# Mutating a nanobody against a bacterial pleckstrin homology domain

The target is a bacterial protein containing a pleckstrin homology domain. The site of interest combines one face of a helix near its C-terminus with neighbouring strands and loops, including the N-terminal segment. The binder is a nanobody of 113 residues, numbered sequentially along the chain rather than by an antibody scheme. All structures and outcomes here come from computation, not from experiment.

Target sequence: MAVQERQVAFDREDQLKQIQSGLMQGEELFCVYDATGTGTGFVALTDHRVILQNKSFVGNKIAMVSLPYSRIVEVGLLSNKSWMGNFFSTSEVYVRTSGGDLHQMAFRGVDKAKYAHDLILHYLTK

Starting nanobody: QVQLVESGGGLVQPGRSLRLSCAASGYKLRLFRVAWYRQAPGKQRELVASIFPDDRTNYADSVKGRFTISRDNGKNTVYLQMNSLKPEDTAVYYCNVRINDYWGQGTQVTVSS

Here is the predicted structure of the unmutated complex.
Amino acid sequence: MAVQERQVAFDREDQLKQIQSGLMQGEELFCVYDATGTGTGFVALTDHRVILQNKSFVGNKIAMVSLPYSRIVEVGLLSNKSWMGNFFSTSEVYVRTSGGDLHQMAFRGVDKAKYAHDLILHYLTK
Amino acid sequence: QVQLVESGGGLVQPGRSLRLSCAASGYKLRLFRVAWYRQAPGKQRELVASIFPDDRTNYADSVKGRFTISRDNGKNTVYLQMNSLKPEDTAVYYCNVRINDYWGQGTQVTVSS
């Protein structure tokens, strides 16, 4: 039975394994989701931080950026609205750091975006 | 800060039903894996059922078809509906939130004639 191996919600196994190899001791991983949209390849949420795969438009460099919850002052949730007024299934979450930087995450589906938003908010209000 | 309170245990006859509740404060149960475990005298604690934020559920083979785990997000409560109870279901039942290994105090279920 592989229940323990499937306790983390994830979109792609290769992304899951990449994140797992870099976790701190005792750090719990909740999800690893594809991010659609600009600048972000995937997002991982742990009990300590938001981990973003940041992609450069100019170079081929890929960075894993860690945003501890103590450095996040705001989280917001958006649902995109079509030019015809209909909502898309893709939803954006953003976080603002204490330094003023804005980080965007566009998820595959409203449910994932809402979960990510609510989990981040849980740790911001803890 | 996180508190889990189990309730709904008791003494029942074989074939009857009970519904256990796990109510939480300080934690939104919707965001985390929640599980019911049980421990009978002289035995190790065993997983009975679990529910994940995406509503995936798992059950021990010994309870499949008889027990149902569910969640009410508005009440921040997870339930275990136990039907067709048998004497071997006698145990203390514990609620568990996976990420920090939080446990409730347990509620006794005794199935006996």

In the starting model, the nanobody's CDR1 lies against the target helix through Y27, R30, L31 and F32, with P53 of CDR2 alongside. Its F52 and R56 meet the target's N-terminal segment, while R98 of CDR3 forms a salt bridge with target E28. Each round mutates the running best, initially this design, and is compared with it.

## Round 1: I99->Y

I99->Y, in CDR3, gives a predicted gain. The isoleucine only grazes target E28, whereas the tyrosine rests against target R6 and hydrogen-bonds to the backbone of Q7. Its longer, polar-tipped side chain probably suits this loop, which offers backbone groups as partners. The variant becomes the running best.

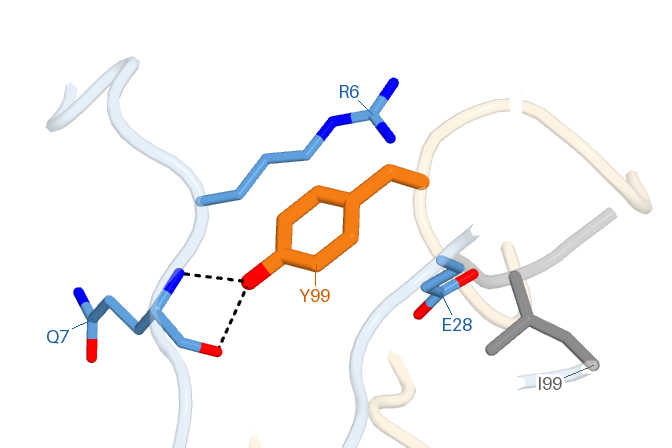
I99->Y near target R6, Q7 and E28, with the old binder laid onto the new pose, the old side chain gray, the new one orange and target residues blue. Throughout, dashed lines are the polar contacts of just the one model drawn; the text goes by what most predictions agree on, which may be fewer bonds.

## Round 2: F32->L

With F32->L in CDR1, computed binding goes down sharply. The phenylalanine nestles among target F30, L119 and H122, but the leucine variant cannot be placed reliably on the target. Leucine is also hydrophobic, so the patch seems to require the size or flat shape of a ring as well.

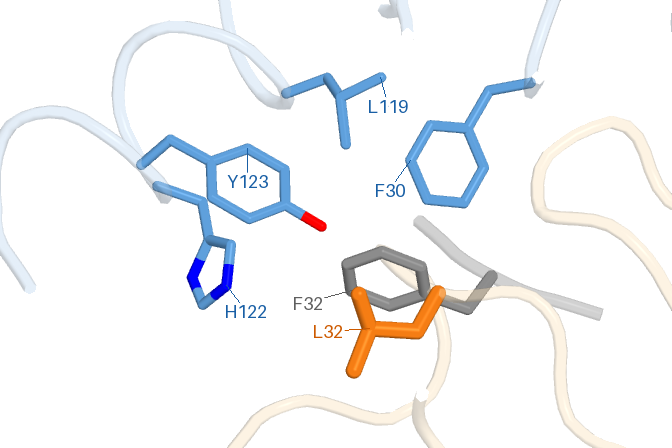
F32->L beside target F30, L119, H122 and Y123.

## Round 3: L31->Y/F32->L

The CDR1 pair L31->Y/F32->L brings a large predicted loss, and the binding mode becomes uncertain. In the running best, L31 lies across target Y115, D118, L119 and H122, and its backbone hydrogen-bonds to Y115. Because F32->L alone is already so damaging, this round says little about tyrosine at 31.

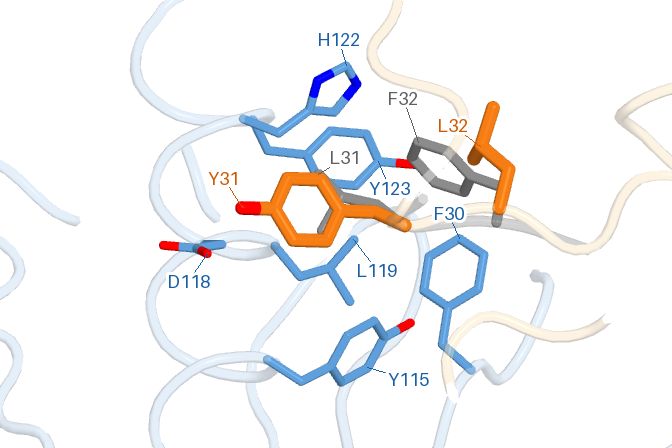
L31->Y/F32->L laid onto the earlier design's pose, with target F30, Y115, D118, L119, H122 and Y123.

## Round 4: F32->Y

The modelled interface deteriorates severely with F32->Y, leaving no dependable pose. Tyrosine keeps the ring that meets target F30, L119 and H122 and adds only a hydroxyl. That group may lack room or be costly to bury. Taken with the leucine result, this suggests a close fit around phenylalanine.

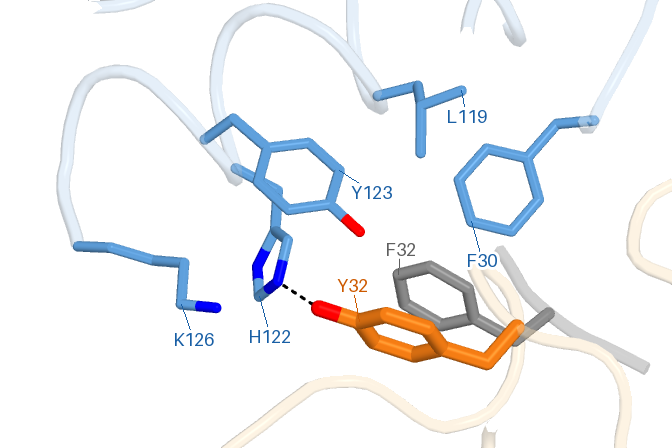
F32->Y with target F30, L119, H122, Y123 and K126.

## Round 5: N58->H

N58->H, in CDR2, leaves computed binding about level. The asparagine's hydrogen bond to target Q7 gives way to contact between the histidine ring and target V3, Q4 and E5. Binder R33 gains a salt bridge to E5 and binder S50 a hydrogen bond to it, but binder Y99 loses its bond to the Q7 backbone. These changes appear to cancel, and the running best stands.

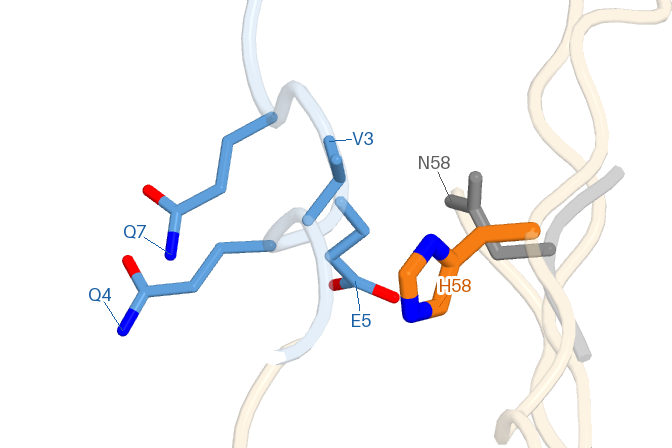
N58->H alongside target V3, Q4, E5 and Q7.

## Round 6: N58->D

For N58->D the result is a predicted loss. The aspartate gives up the hydrogen bond to target Q7 and sits against target E5. Aspartate and asparagine are almost the same size, so repulsion between neighbouring carboxylates is a likely cause, along with the missing bond.

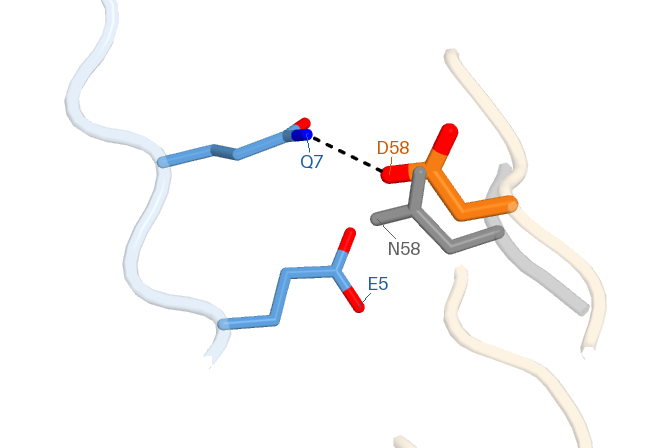
N58->D with target E5 and Q7.

## Round 7: L31->S/R56->T

Computed binding falls steeply with L31->S/R56->T, and the model settles on no trustworthy arrangement. Serine removes much of the hydrophobic surface that L31 lays on the target helix. Threonine, in CDR2, is much shorter than the arginine, which hydrogen-bonds to target Q7 in the running best. Either change could be responsible.

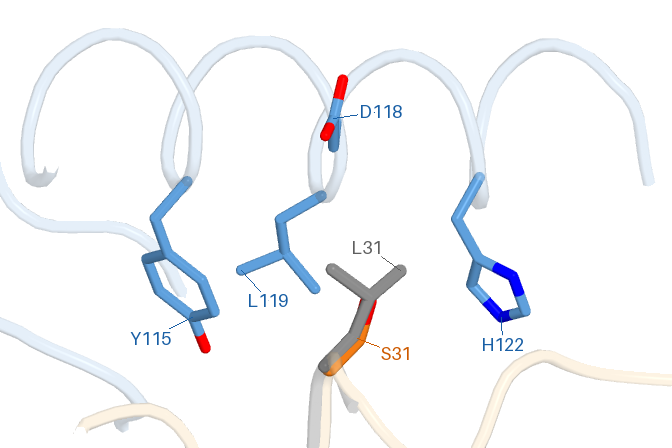
L31->S laid onto the earlier design's pose, with target Y115, D118, L119 and H122.

## Round 8: Y27->F/R56->L

A large predicted loss follows Y27->F/R56->L. In CDR1, the tyrosine leans on target H122, which the phenylalanine scarcely reaches. In CDR2, the leucine contacts target R6 but cannot replace the arginine's hydrogen bond to Q7. The nanobody shifts, so that its R33 and S50 engage target E5, while its R98 loses a salt bridge to target D47 and its Y99 the bond to the Q7 backbone. The two mutations cannot be judged separately.

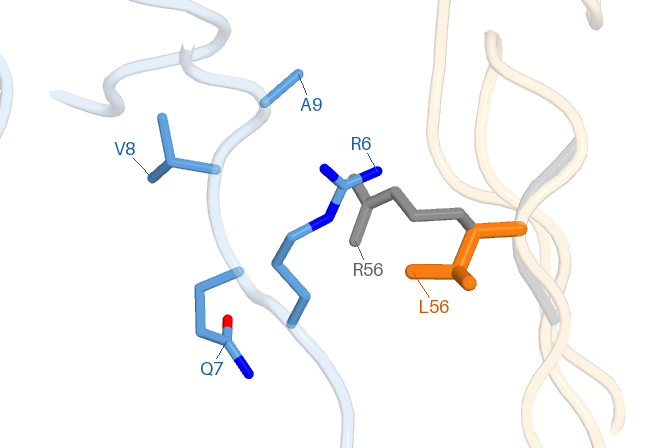
R56->L next to target R6, Q7, V8 and A9.

## Round 9: R30->K/F32->S

Under R30->K/F32->S, both in CDR1, the modelled interface deteriorates so far that its geometry is unreliable. Lysine retains the positive charge with which R30 pairs with target D118, whereas serine strips away the ring facing target F30, L119 and H122. The earlier results at 32 make serine the likelier cause, though lysine is not tested alone.

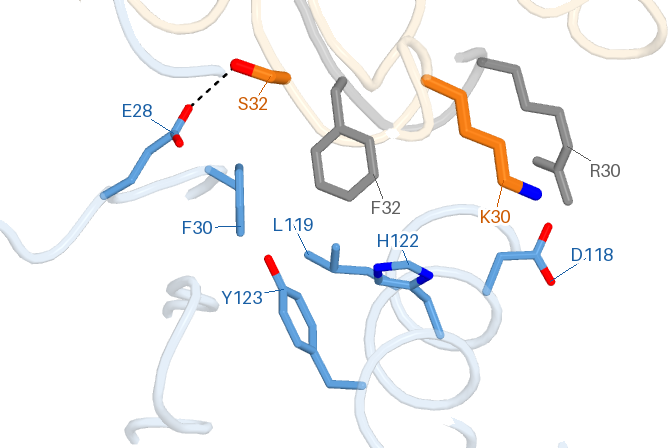
R30->K/F32->S with target E28, F30, D118, L119, H122 and Y123.

## Round 10: L31->Y/F52->I

L31->Y/F52->I sends computed binding far down, with no credible placement on the target. Tyrosine may be too bulky for the leucine's seat on the helix, and the branched isoleucine in CDR2 may be a poor substitute for the ring lying against target Q7. Binder F32 is intact here, so it is evidently not enough to hold the pose.

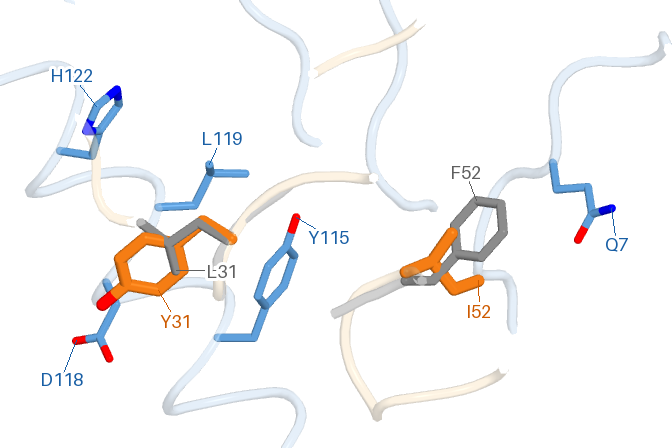
L31->Y/F52->I laid onto the earlier design's pose, with target Q7, Y115, D118, L119 and H122.

## Round 11: R30->F

R30->F produces a predicted loss. The arginine forms a salt bridge with target D118, and the phenylalanine makes only glancing contact with that residue. The mutation also removes a positive charge close to target K114, but the salt bridge apparently matters more than relief from that repulsion.

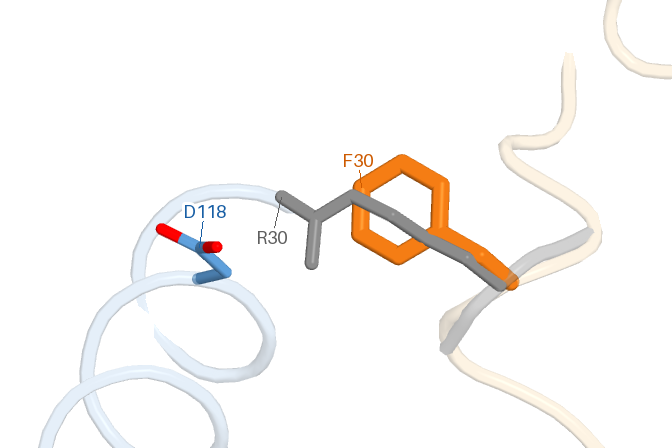
R30->F beside target D118.

## Round 12: Y99->P

The modelled interface deteriorates with Y99->P. The tyrosine's contact with target R6 and its hydrogen bond to the Q7 backbone disappear, and the proline meets target E28 and F30 instead. In the shifted pose, binder R33, S50 and F52 engage target E5, but binder R98 loses its salt bridge to D47. Proline's restricted backbone may bend CDR3 unfavorably.

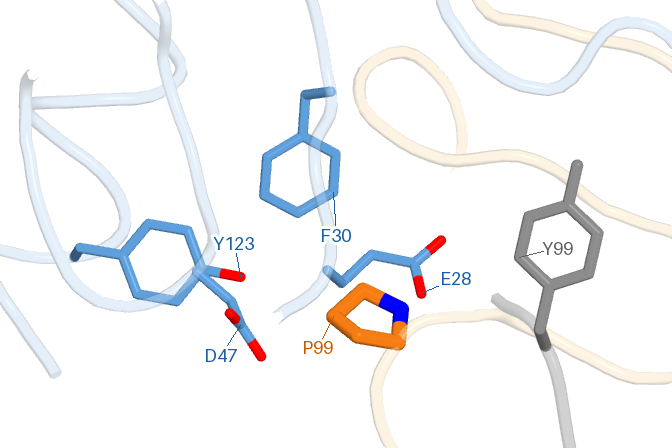
Y99->P with target E28, F30, D47 and Y123, the old binder laid onto the new pose.

## Round 13: N58->F/Y99->K

With N58->F/Y99->K, computed binding goes up. The phenylalanine trades the asparagine's hydrogen bond to target Q7 for contact along V3, Q4 and E5. Binder R33 forms a salt bridge with E5, and framework residue L47 also closes against it. The lysine has no persistent target partner, so the tyrosine's contacts with target R6 and Q7 are gone, and binder R98 lies less snugly against target E28 and D47.

The contacts suggest a benefit from a hydrophobic ring on the N-terminal segment. However, histidine reaches the same residues without a gain, and neither mutation is tested alone, so the credit belongs to the pair. Both are carried forward, with K99 replacing the tyrosine from round 1.

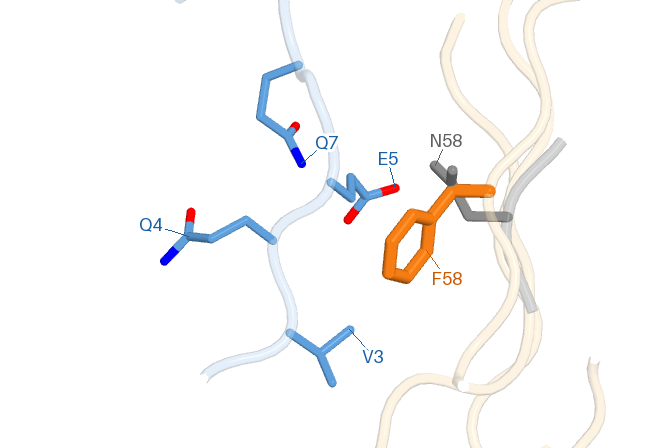
N58->F along target V3, Q4, E5 and Q7.

## Round 14: R56->Y

R56->Y makes no appreciable difference to computed binding. In the new running best, the arginine hydrogen-bonds to the backbone of target R6 and touches A9, at the price of lying near R6's positive charge. Tyrosine keeps that bond and rests against R6, which gains a salt bridge with binder D54, but the A9 contact is lost. Arginine is retained, although its charge appears dispensable.

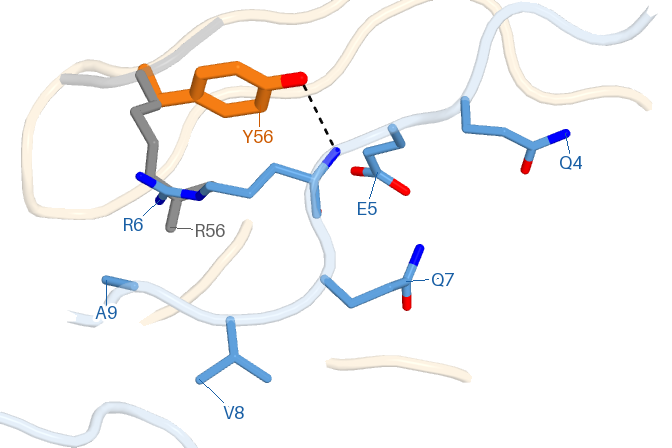
R56->Y beside the target segment from Q4 to A9.

## Round 15: P53->L

The outcome of P53->L, in CDR2, is a large predicted loss. Proline contacts target Y115, and leucine keeps that contact while also reaching target A9 and F30. The added contacts do not explain the result. Proline may hold the loop in a useful shape, or leucine may crowd the site.

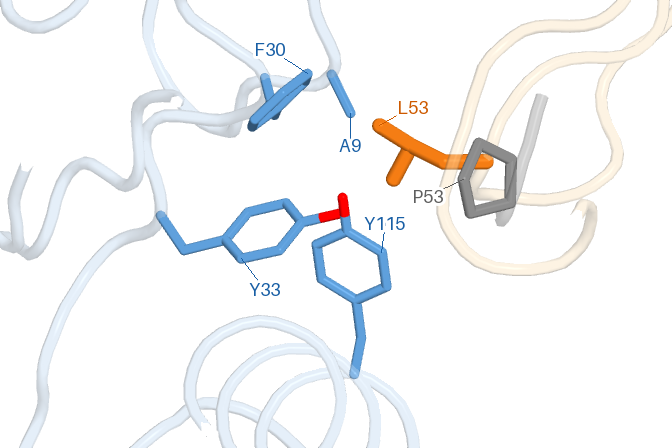
P53->L among target A9, F30, Y33 and Y115.

## Round 16: F52->W

Computed binding goes down with F52->W. The phenylalanine spans target E5, R6 and Q7, whereas the tryptophan touches only E5 and R6. Binder R56 moves its hydrogen bond from the R6 backbone to that of Q7, and binder R33 fits less closely against E5. The larger ring seems to disturb its neighbours without covering more of the target.

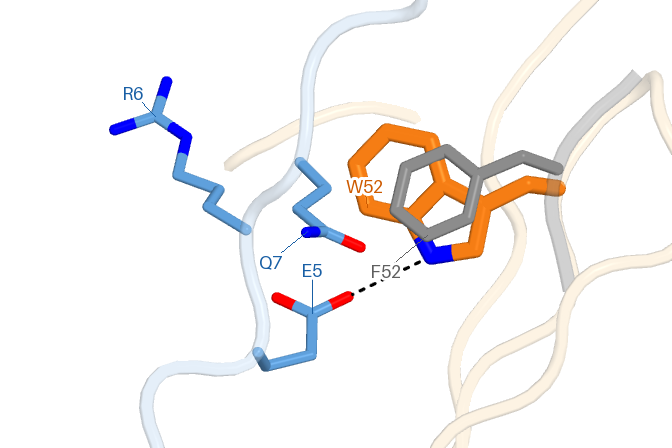
F52->W against target E5, R6 and Q7.

## Round 17: P53->L/N100->P

P53->L/N100->P makes the modelled interface deteriorate markedly. Leucine again reaches target A9, F30 and Y115, while position 100 in CDR3 has no lasting target contact as either residue. Binder Y27 leaves target H122, and binder R98 loses its salt bridge to E28. P53->L alone causes a large predicted loss, so all that can be said of the new proline is that it offers no rescue.

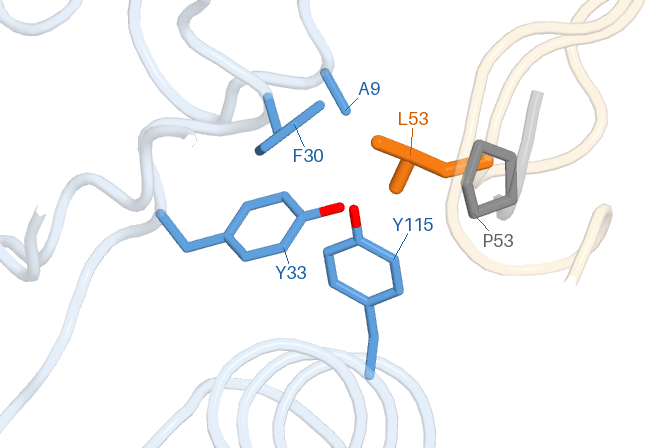
P53->L in the double mutant, with target A9, F30, Y33 and Y115.

## Round 18: Y27->A/L31->G

For Y27->A/L31->G the predicted loss is large, and no pose can be trusted. Alanine removes the ring beside target H122, and glycine removes the side chain covering target Y115, D118 and H122. Glycine could still make the backbone hydrogen bond to Y115, so lost packing or a looser CDR1 is the more plausible explanation, though the share of each mutation is unknown.

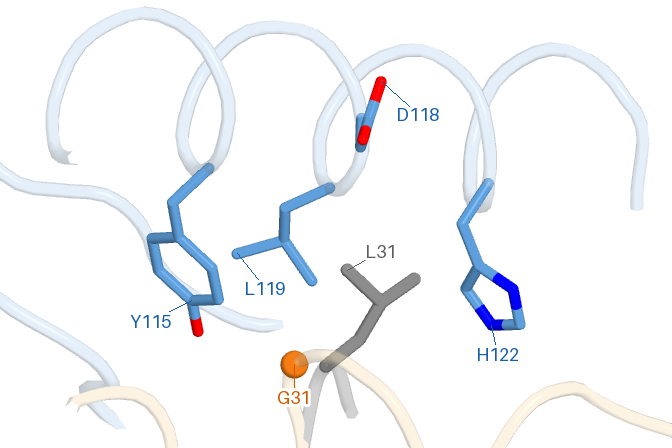
L31->G laid onto the earlier design's pose, with target Y115, D118, L119 and H122.

## Round 19: G26->T

G26->T, in CDR1, lowers computed binding. Neither residue keeps a contact with the target, and the only change at the interface is looser contact between binder R33 and target E5. The contacts therefore explain little. Glycine may allow a backbone conformation that threonine disfavors.

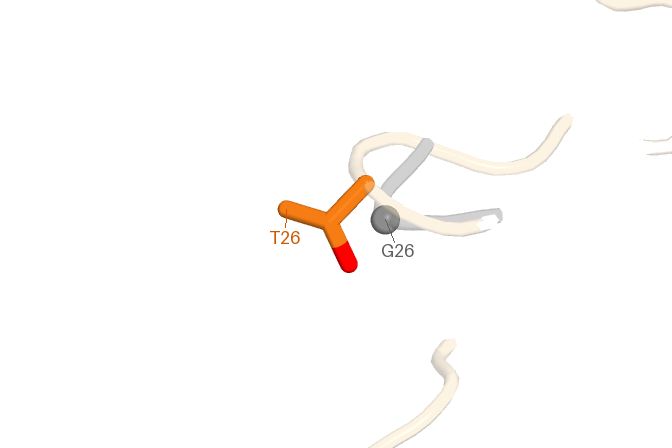
G26->T, with no target residue close enough to be drawn.

## The resulting design

The best design overall is that of round 13, which differs from the start by N58->F/I99->K. It shows a large predicted gain over the starting nanobody, and its interface is modelled with confidence.

Final sequence: QVQLVESGGGLVQPGRSLRLSCAASGYKLRLFRVAWYRQAPGKQRELVASIFPDDRTFYADSVKGRFTISRDNGKNTVYLQMNSLKPEDTAVYYCNVRKNDYWGQGTQVTVSS

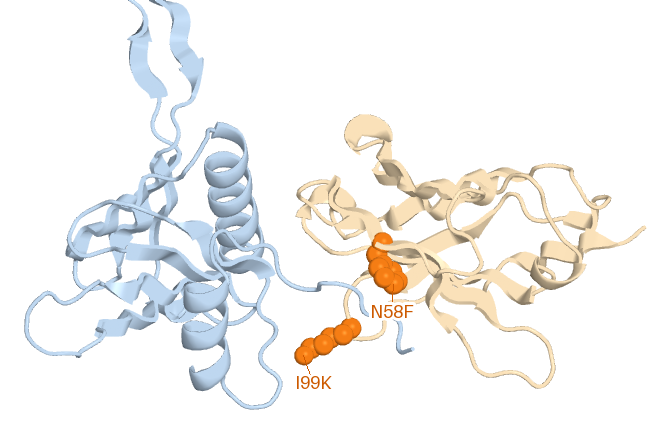
The whole final complex, with the target pale blue, the binder pale orange and the side chains that differ from the start shown as orange spheres.

## What this target wants from a binder

At the target helix, the predictions favor a closely fitted CDR1. The clearest preference is phenylalanine at binder position 32, against target F30, L119 and H122, where even leucine or tyrosine brings a large predicted loss. Binder R30 supplies a positive partner for target D118. Binder L31 and Y27 also cover the helix and are best kept, although they are only ever mutated together with another residue.

Along the target's N-terminal segment, the predictions favor phenylalanine at binder positions 52 and 58, the latter supported only in combination with K99. Target E5 is met by a positive charge from binder R33 and a hydrogen bond from S50, though these contacts also arise in poorer variants. Position 56 accepts arginine or tyrosine, both able to bond to the target backbone. In CDR3, R98 bridges target E28 and D47, touches F30 and hydrogen-bonds to Y123, while position 99 needs no direct contact in the final design.

The predictions argue against an acid at binder position 58, extra bulk at 52 and proline at 99. They also favor leaving binder P53 and G26 in place, probably because loop shape matters here as well as contact with the target.